Mutating a minibinder against a bacterial four-helix bundle protein

Target sequence: MTIKSYKDLVVWQKGMDLVEMVYQVTKSFPKEELYGLTNQIRRAVVSIPSNIAEGHARHSTAEYRNFLSIARGSLAEVETQLLIAERLKYIEQQQLTEILSVQTEVNKMVNALINKLAPTPPYLSVPRP

Starting binder, 87 residues: SSRRERLERRIAELERRLEELFAELEELKKALAEAEAAEAAASSGSSRSRRLSARRRRIRERLWYLQEVYDEYYVAKFIAERALERL

Computed backbone of the complex, before any changes:
Amino acid sequence: MTIKSYKDLVVWQKGMDLVEMVYQVTKSFPKEELYGLTNQIRRAVVSIPSNIAEGHARHSTAEYRNFLSIARGSLAEVETQLLIAERLKYIEQQQLTEILSVQTEVNKMVNALINKLAPTPPYLSVPRP
Amino acid sequence: SSRRERLERRIAELERRLEELFAELEELKKALAEAEAAEAAASSGSSRSRRLSARRRRIRERLWYLQEVYDEYYVAKFIAERALERL
């Protein structure tokens, strides 16, 4: 296997999975939401893997961390928008649980990488076995 | 330089570890798919179904853990490469 790009990052792959799940579930949102919640959540969820990729492409650890922070903000936005959708009955609790499981996993991974890229003590830079 | 050589060795070791982790991740993904299929075929509420569910959860936990480790090694390699570029 060749390890050469952000596409090899599991967090990017799971971010892409989250995009697919959100696009699939929003197909059933009311048509009046097309330029409302549907548009907003689709933009937010696409931003997640996009910022992971852009951070990597910038070739700077500081920039990488900054773009991951933007992705983390979009993860919180998507979580909020999924909760809104469930309260409005656009999705059911089971659908919400499934998507949020992936969102939570991506969020945890993004946080871990942000911490890894922090300019703080060197003893935290060694990966755990 | 000696510093360059250390960074080059670290990058090579991280690459080797990433290859090993990738292979293990592929094995776990296959095992998870098999465990999910076996659980789906079992009678709901049976002791066999509960044992299959527990096995599936253990595989998923292991998979999730190693996925985090993989990305951490990936980022460690990214950091080492940037350090090497500054020499």
């Amino acid at each position: 296997m060749t390890i050469k790009s952000y596409k090899d990052l599991v967090v990017w792959q799971k971010g892409m999975d989250l995009v697919e799940m959100v696009y699939q579930v929003t197909k059933s949102f009311p048509k009046e939401e097309l330029y409302g919640l549907t548009n907003q959540i689709r933009r937010a969820v696409v931003s997640i893997p996009s910022n992971i990729a852009e951070g990597h492409a910038r070739h700077s650890t500081a920039e990488y961390r900054n773009f991951l922070s933007i992705a983390r903000g979009s993860l919180a936005e998507v979580e909020t928008q999924l909760l809104i959708a469930e309260r409005l009955k656009y999705i059911e609790q089971q659908q919400l649980t499934e998507i949020l499981s992936v969102q939570t996993e991506v969020n945890k991974m993004v946080n871990a990488l942000i911490n890894k890229l922090a300019p703080t003590p060197p003893y935290l830079s060694v990966p755990r076995p | 330089s000696s510093r360059r050589e250390r960074l080059e060795r670290r990058i090579a070791e991280l690459e080797r570890r990433l290859e090993e982790l990738f292979a293990e991740l592929e094995e776990l993904k296959k095992a998870l798919a098999e465990a999910e299929a076996a659980e789906a075929a079992a009678s709901s509420g049976s002791s066999r179904s509960r044992r299959l569910s527990a096995r599936r959860r253990r595989i998923r936990e292991r998979l999730w853990y190693l996925q985090e480790v993989y990305d951490e090694y990936y980022v460690a390699k990214f950091i080492a490469e940037r350090a090497l570029e500054r020499l």

The binder lay against the target mainly through its second helix. The site ran from the target's N-terminal residues and Val10, Val11 and Lys14, across the helical face from Glu105 to Leu117, to the region from His56 to Tyr64. All structures and binding effects here are computed estimates, still to be confirmed by experiment. Each candidate was compared with its parent, the best design up to that point.

1. L18V+D71G+E85A. Binder Leu18 touched target Ile3, and Glu85 grazed His59. Asp71 hydrogen-bonded to the target backbone at Val10 and Val11 and packed against Leu9, Val10, Met109 and Leu113. Predicted affinity fell sharply, and no reliable complex emerged. Losing the well-connected aspartate was the likeliest cause, though three residues changed together.

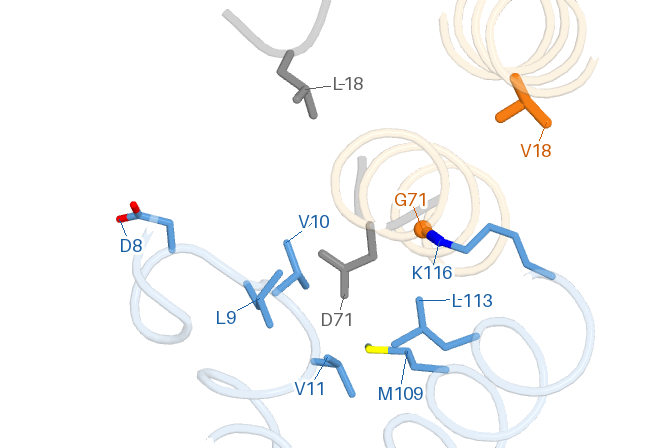
D71G and L18V near target Leu9, Val10 and Val11, with old side chains gray, new ones orange and target residues blue. In every panel, a dashed line is a polar contact in that particular model; the discussion ignores those that don't recur across predictions.

2. W64L+E72D+Y74L. Binder Trp64 rested on target Glu105, and Glu72 skimmed the surface around Lys116. Tyr74 contacted Ile3, Asp8, Leu9 and His56 and hydrogen-bonded to the Ser5 backbone. The combination was predicted to be beneficial and became the parent. Leu74 kept only Asp8 and Leu9, while Leu64 and Asp72 made glancing contacts, so the contacts did not explain the gain.

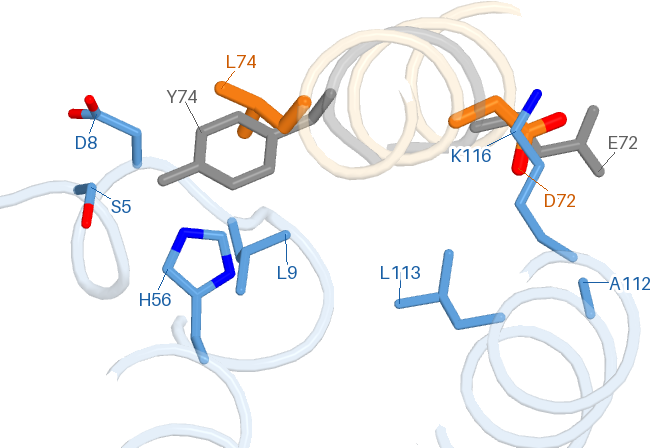
Y74L and E72D with target Asp8, Leu9, His56 and Lys116.

3. E68K+I79K+R82G. Binder Glu68 formed a salt bridge with target Lys108, Ile79 touched Leu117, and Arg82 lay against His59. Predicted affinity decreased greatly. Lys68 packed on Met109 without the bridge, Lys79 reached the Lys116 backbone, and Gly82 held nothing steadily. Two added positive charges probably suited this lysine-bearing face poorly.

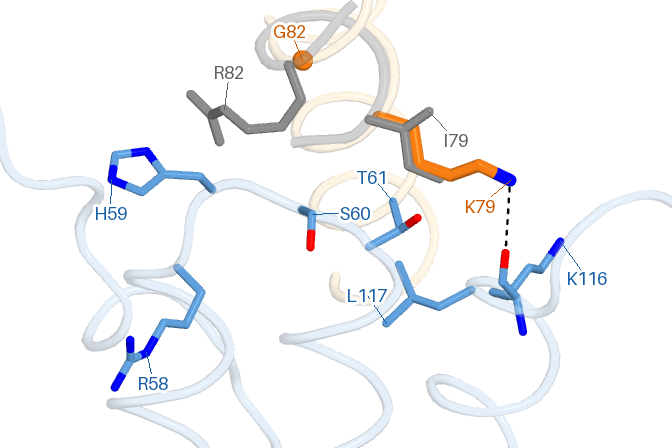
I79K and R82G with target His59, Lys116 and Leu117.

4. A76D. Binder Ala76 only brushed target Lys116. This mutation was expected to help and was carried forward. Asp76 formed a salt bridge with that lysine, and binder Arg82 gained hydrogen bonds to the target backbone at His56 and Arg58. The new charge pair was the likely source of the gain.

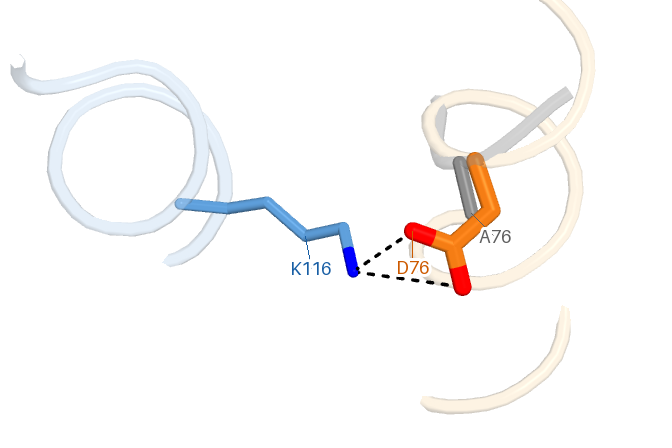
A76D beside target Lys116.

5. L64F+D71S+R82F. Binder Leu64 grazed target Lys14 and Glu105, while Asp71 and Arg82 each hydrogen-bonded to the target backbone. The set was predicted to be strongly deleterious, and its binding mode was uncertain. Serine is short and uncharged, and a phenylalanine ring cannot replace arginine's hydrogen bonds, so both attachments may have been lost.

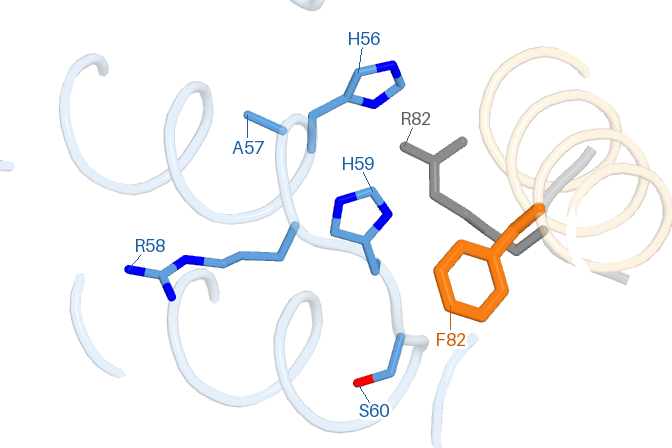
R82F near target His56, Arg58 and His59, with the variant laid onto the parent's pose.

6. D71T+R82A+E85R. Binder Asp71 held the target backbone at Val10 and Val11, Arg82 held it at His56 and Arg58, and Glu85 skimmed His59. A large fall in predicted affinity followed. Thr71 bonded to the Asp8 and Val10 backbone instead, Ala82 scarcely reached the target, and Arg85 packed on His59. The binder shifted and lost polar links to target Lys14, Glu105 and Lys108, suggesting that the original backbone bonds had helped position it.

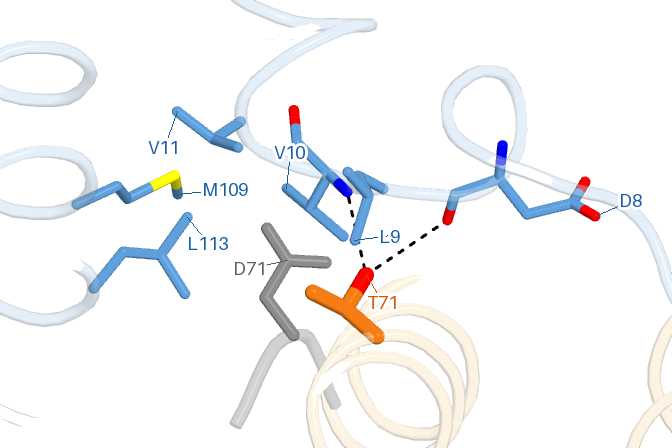
D71T with target Asp8, Leu9, Val10 and Val11.

7. L64T+L74I+K77L. Binder Leu64 made light contact with target Lys14 and Glu105, Leu74 sat on Asp8 and Leu9, and Lys77 lay near the like-charged Lys4. The candidate was predicted to be neutral, and the parent stayed. Ile74 and Leu77 both reached target Ile3, but binder Arg60 lost its salt bridge to target Glu105, perhaps cancelling the added packing.

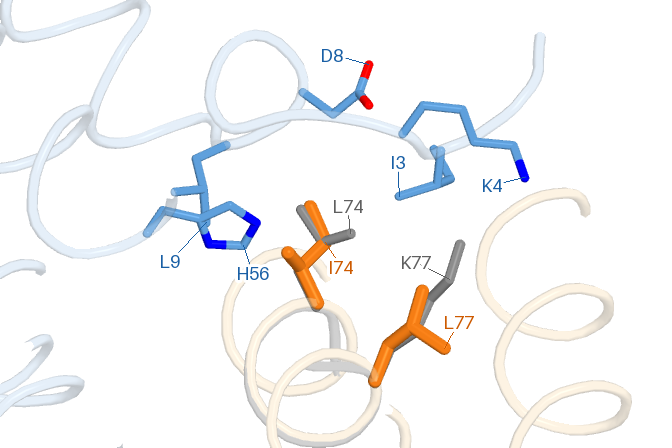
L74I and K77L with target Ile3, Lys4, Asp8 and Leu9.

8. D71F+F78S+I79S. Besides the backbone bonds of binder Asp71, this involved Phe78, which covered target His56, Ser60, Thr61 and Tyr64, and Ile79, which touched Thr61. These mutations were expected to hurt badly, and the binder could not be placed with confidence. A ring at 71 cannot make the aspartate's bonds, and the serines presumably gave up nonpolar packing as well.

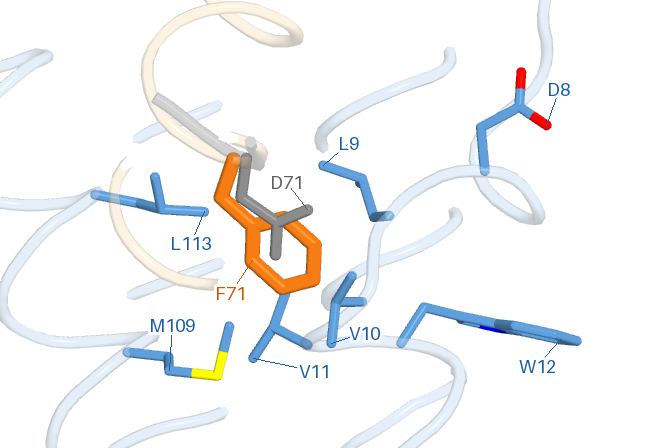
D71F near target Leu9, Val10 and Val11, with the variant superposed on the parent's pose.

9. F78K. The ring of binder Phe78 spanned target His56, Ser60, Thr61 and Tyr64. Predicted affinity held about level, so the mutation was not kept. Lys78 still packed on His56 and Tyr64 and added a hydrogen bond to the Arg58 backbone. Its long aliphatic stem apparently stood in for the ring.

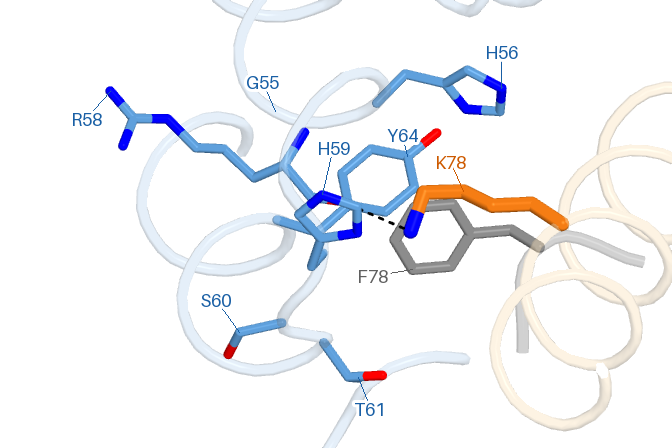
F78K with target His56, Arg58 and Tyr64.

10. L64W+Q67Y+L74H. Binder Leu64 grazed target Lys14 and Glu105, Gln67 touched Val10 and hydrogen-bonded to Lys14, and Leu74 rested on Asp8 and Leu9. Predicted affinity decreased. Trp64 engaged Glu105 and Met109, and His74 kept the leucine's partners, but Tyr67 merely packed on Val10 and Lys14. Binder Glu68 also lost its bridge to target Lys108, so lost polar contacts may have outweighed the new packing.

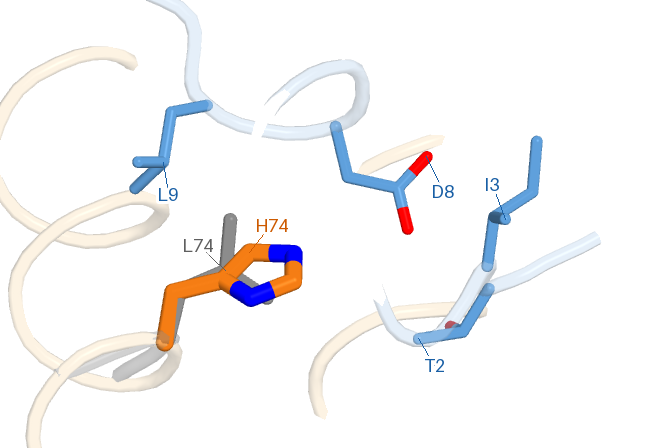
L74H with target Ile3, Asp8 and Leu9.

11. E85S. Binder Glu85 had only a marginal contact with target His59. The mutation was predicted to be neutral and was left behind. Ser85 was equally marginal, as might be expected at the rim of the interface.

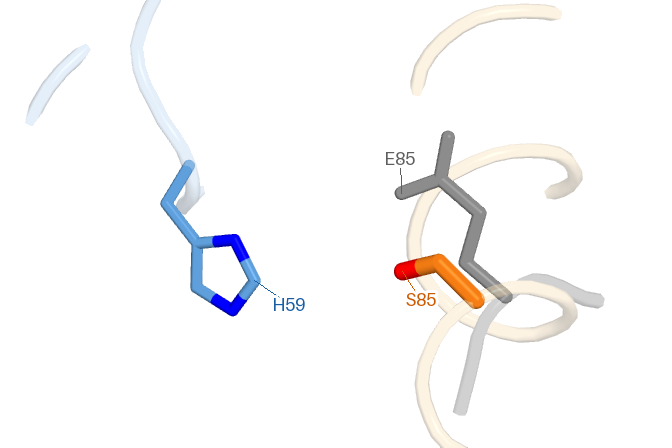
E85S near target His59.

12. D71N+F78G+R82Q. Binder Asp71 bonded to the target backbone at Val10 and Val11, Phe78 covered the patch around His56, and Arg82 bonded to the His56 and Arg58 backbone. Predicted affinity fell steeply. Asn71 kept its bonds, but Gly78 had no lasting contact and Gln82 held only Arg58. The binder shifted, losing links to target Lys14 and Lys116, possibly because two regions were weakened at once.

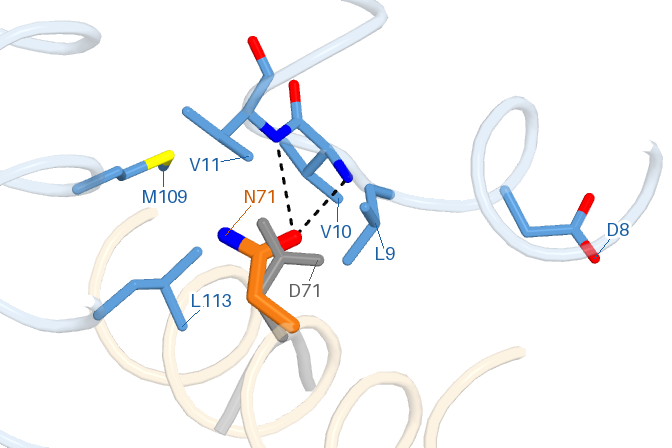
D71N with target Leu9, Val10 and Val11.

13. Q67E+E68M+K77F. Binder Gln67 hydrogen-bonded to target Lys14, Glu68 paired with Lys108 and touched Met109, and Lys77 sat near Lys4. Predicted affinity rose, making this the new parent. In a shifted pose, Glu67 formed a salt bridge with Lys14, Met68 packed on Met109, and Phe77 reached Ile3. A new charge pair, nonpolar packing and relief of repulsion could each have contributed, despite the lost Lys108 bridge.

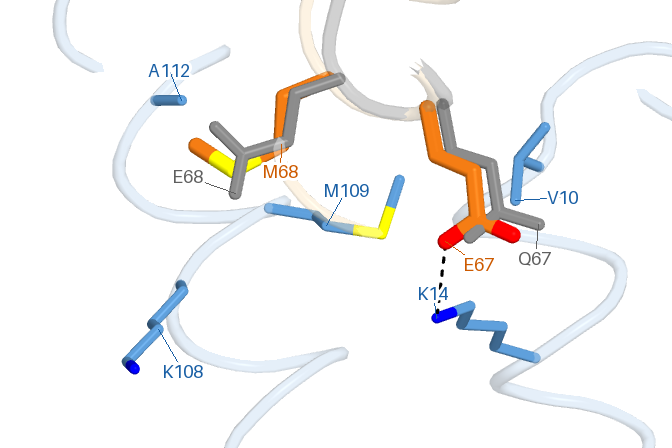
Q67E and E68M with target Val10, Lys14, Lys108 and Met109.

14. D71N. Binder Asp71 still packed on target Leu9 and Val10 and bonded to the Val10 and Val11 backbone. On its own, this mutation was predicted to be deleterious. Asn71 made the same hydrogen bonds, which pointed to the charge itself. A carboxylate is generally a stronger partner than an amide for exposed backbone NH groups near the start of a helix.

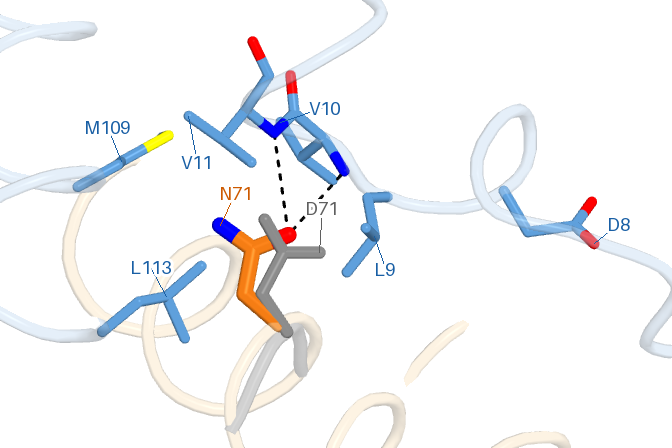
D71N with target Val10, Val11, Met109 and Leu113.

15. E67I. Binder Glu67 touched target Val10 and formed a salt bridge with Lys14. Predicted affinity fell. Ile67 packed against Val10, Lys14 and Met109, but that broader contact apparently did not repay the lost charge pair.

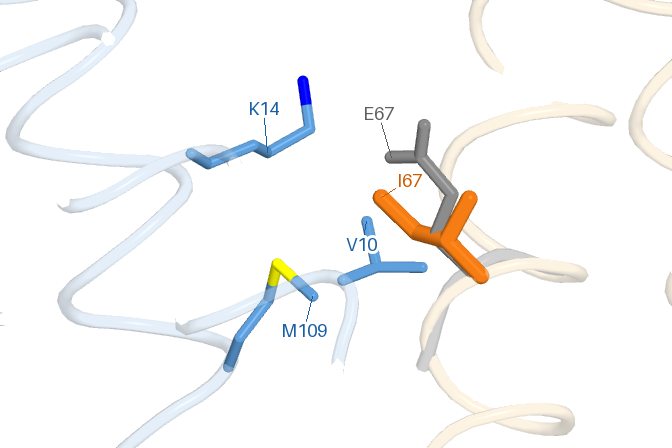
E67I with target Val10, Lys14 and Met109.

16. F78L+R82E+R86N. Binder Phe78 now lay on target Ile3, Ser5 and His56, while Arg82 hydrogen-bonded to His56 and Arg86 to the His59 backbone. Predicted affinity barely moved, and the parent was retained. Leu78 packed on Lys4, Ser5 and His56, Glu82 just grazed Arg58, and Asn86 made no stable contact. The arginines' bonds therefore seemed dispensable in this setting.

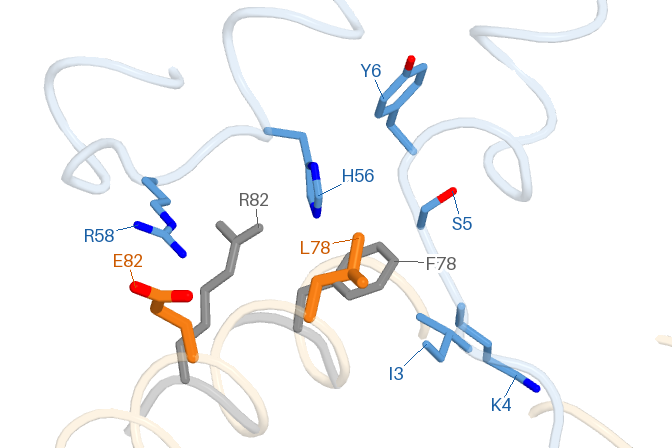
F78L and R82E with target Lys4, Ser5, His56 and Arg58.

17. L74R+I79N+R86N. Binder Leu74 packed against target Ile3, Asp8 and Leu9, Ile79 against Thr61, and Arg86 bonded to the His59 backbone. The trio was expected to hurt. Arg74 gained hydrogen bonds to His56 and the Ser5 backbone, while Asn79 hardly reached Thr61 and Asn86 let go. Since R86N had just appeared in a neutral candidate, the polar replacements at 74 and 79 were the likelier cause.

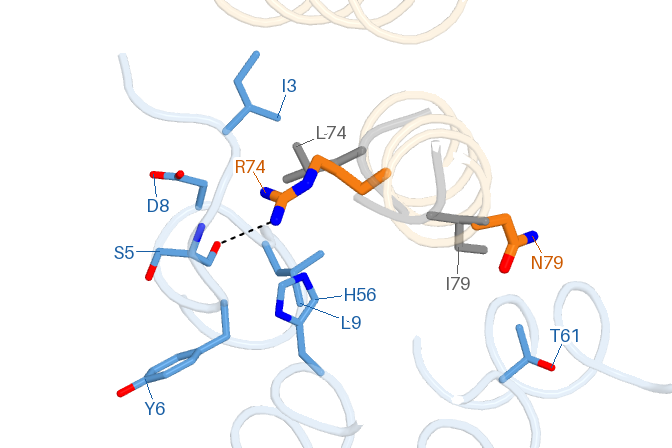
L74R and I79N with target Ile3, Ser5, Leu9, His56 and Thr61.

18. L18I+R60K+F78N. Binder Leu18 touched target Ile3, Arg60 paired with Glu105, and Phe78 contacted Ile3, Ser5 and His56. Together the mutations were predicted to be neutral and were not adopted. Ile18 kept Ile3, Lys60 lost the salt bridge, and Asn78 packed on His56 and bonded to its backbone. Polar contact could apparently substitute for the ring again.

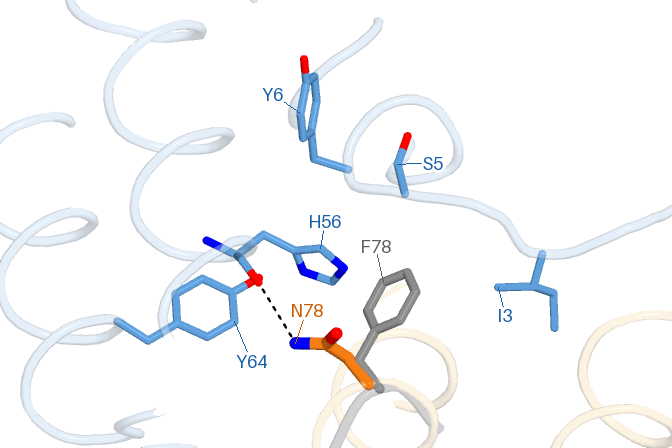
F78N with target Ile3, Ser5 and His56.

Candidate 13 was the best overall, carrying W64L+Q67E+E68M+E72D+Y74L+A76D+K77F. Its interface was modelled with confidence, and its predicted affinity was far above that of the starting binder.

Final sequence: SSRRERLERRIAELERRLEELFAELEELKKALAEAEAAEAAASSGSSRSRRLSARRRRIRERLLYLEMVYDDYLVDFFIAERALERL

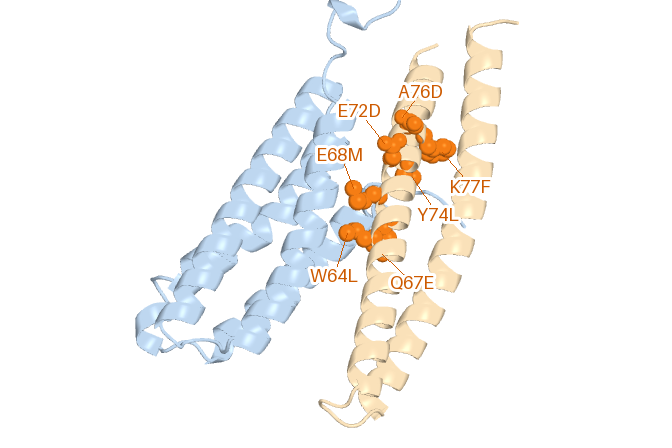
The final complex, with the target pale blue, the binder pale orange and side chains that differ from the start as orange spheres.

The predictions favored, above all, aspartate at binder position 71, facing the target backbone at Val10 and Val11. Every candidate that replaced it lost predicted affinity, even with asparagine as the only change. They also favored acidic side chains opposite the target's lysines: Glu67 for Lys14, and Asp76, joined by Asp72, for Lys116.

Around these charges, the favored binder offered nonpolar packing: Leu64 and Met68 on target Met109, leucine or isoleucine at 74 on Ile3 and Leu9, Phe77 on Ile3, and Ile79 on Thr61. Those preferences came from combined mutations and were less certain. Binder position 78 tolerated lysine, leucine and asparagine, and the outlying positions 82, 85 and 86 could change with little predicted effect. The predictions argued against removing the negative charge at 67 or 71 and, more tentatively, against adding positive charge near target Lys108 and Lys116 or placing polar side chains at binder positions 74 and 79.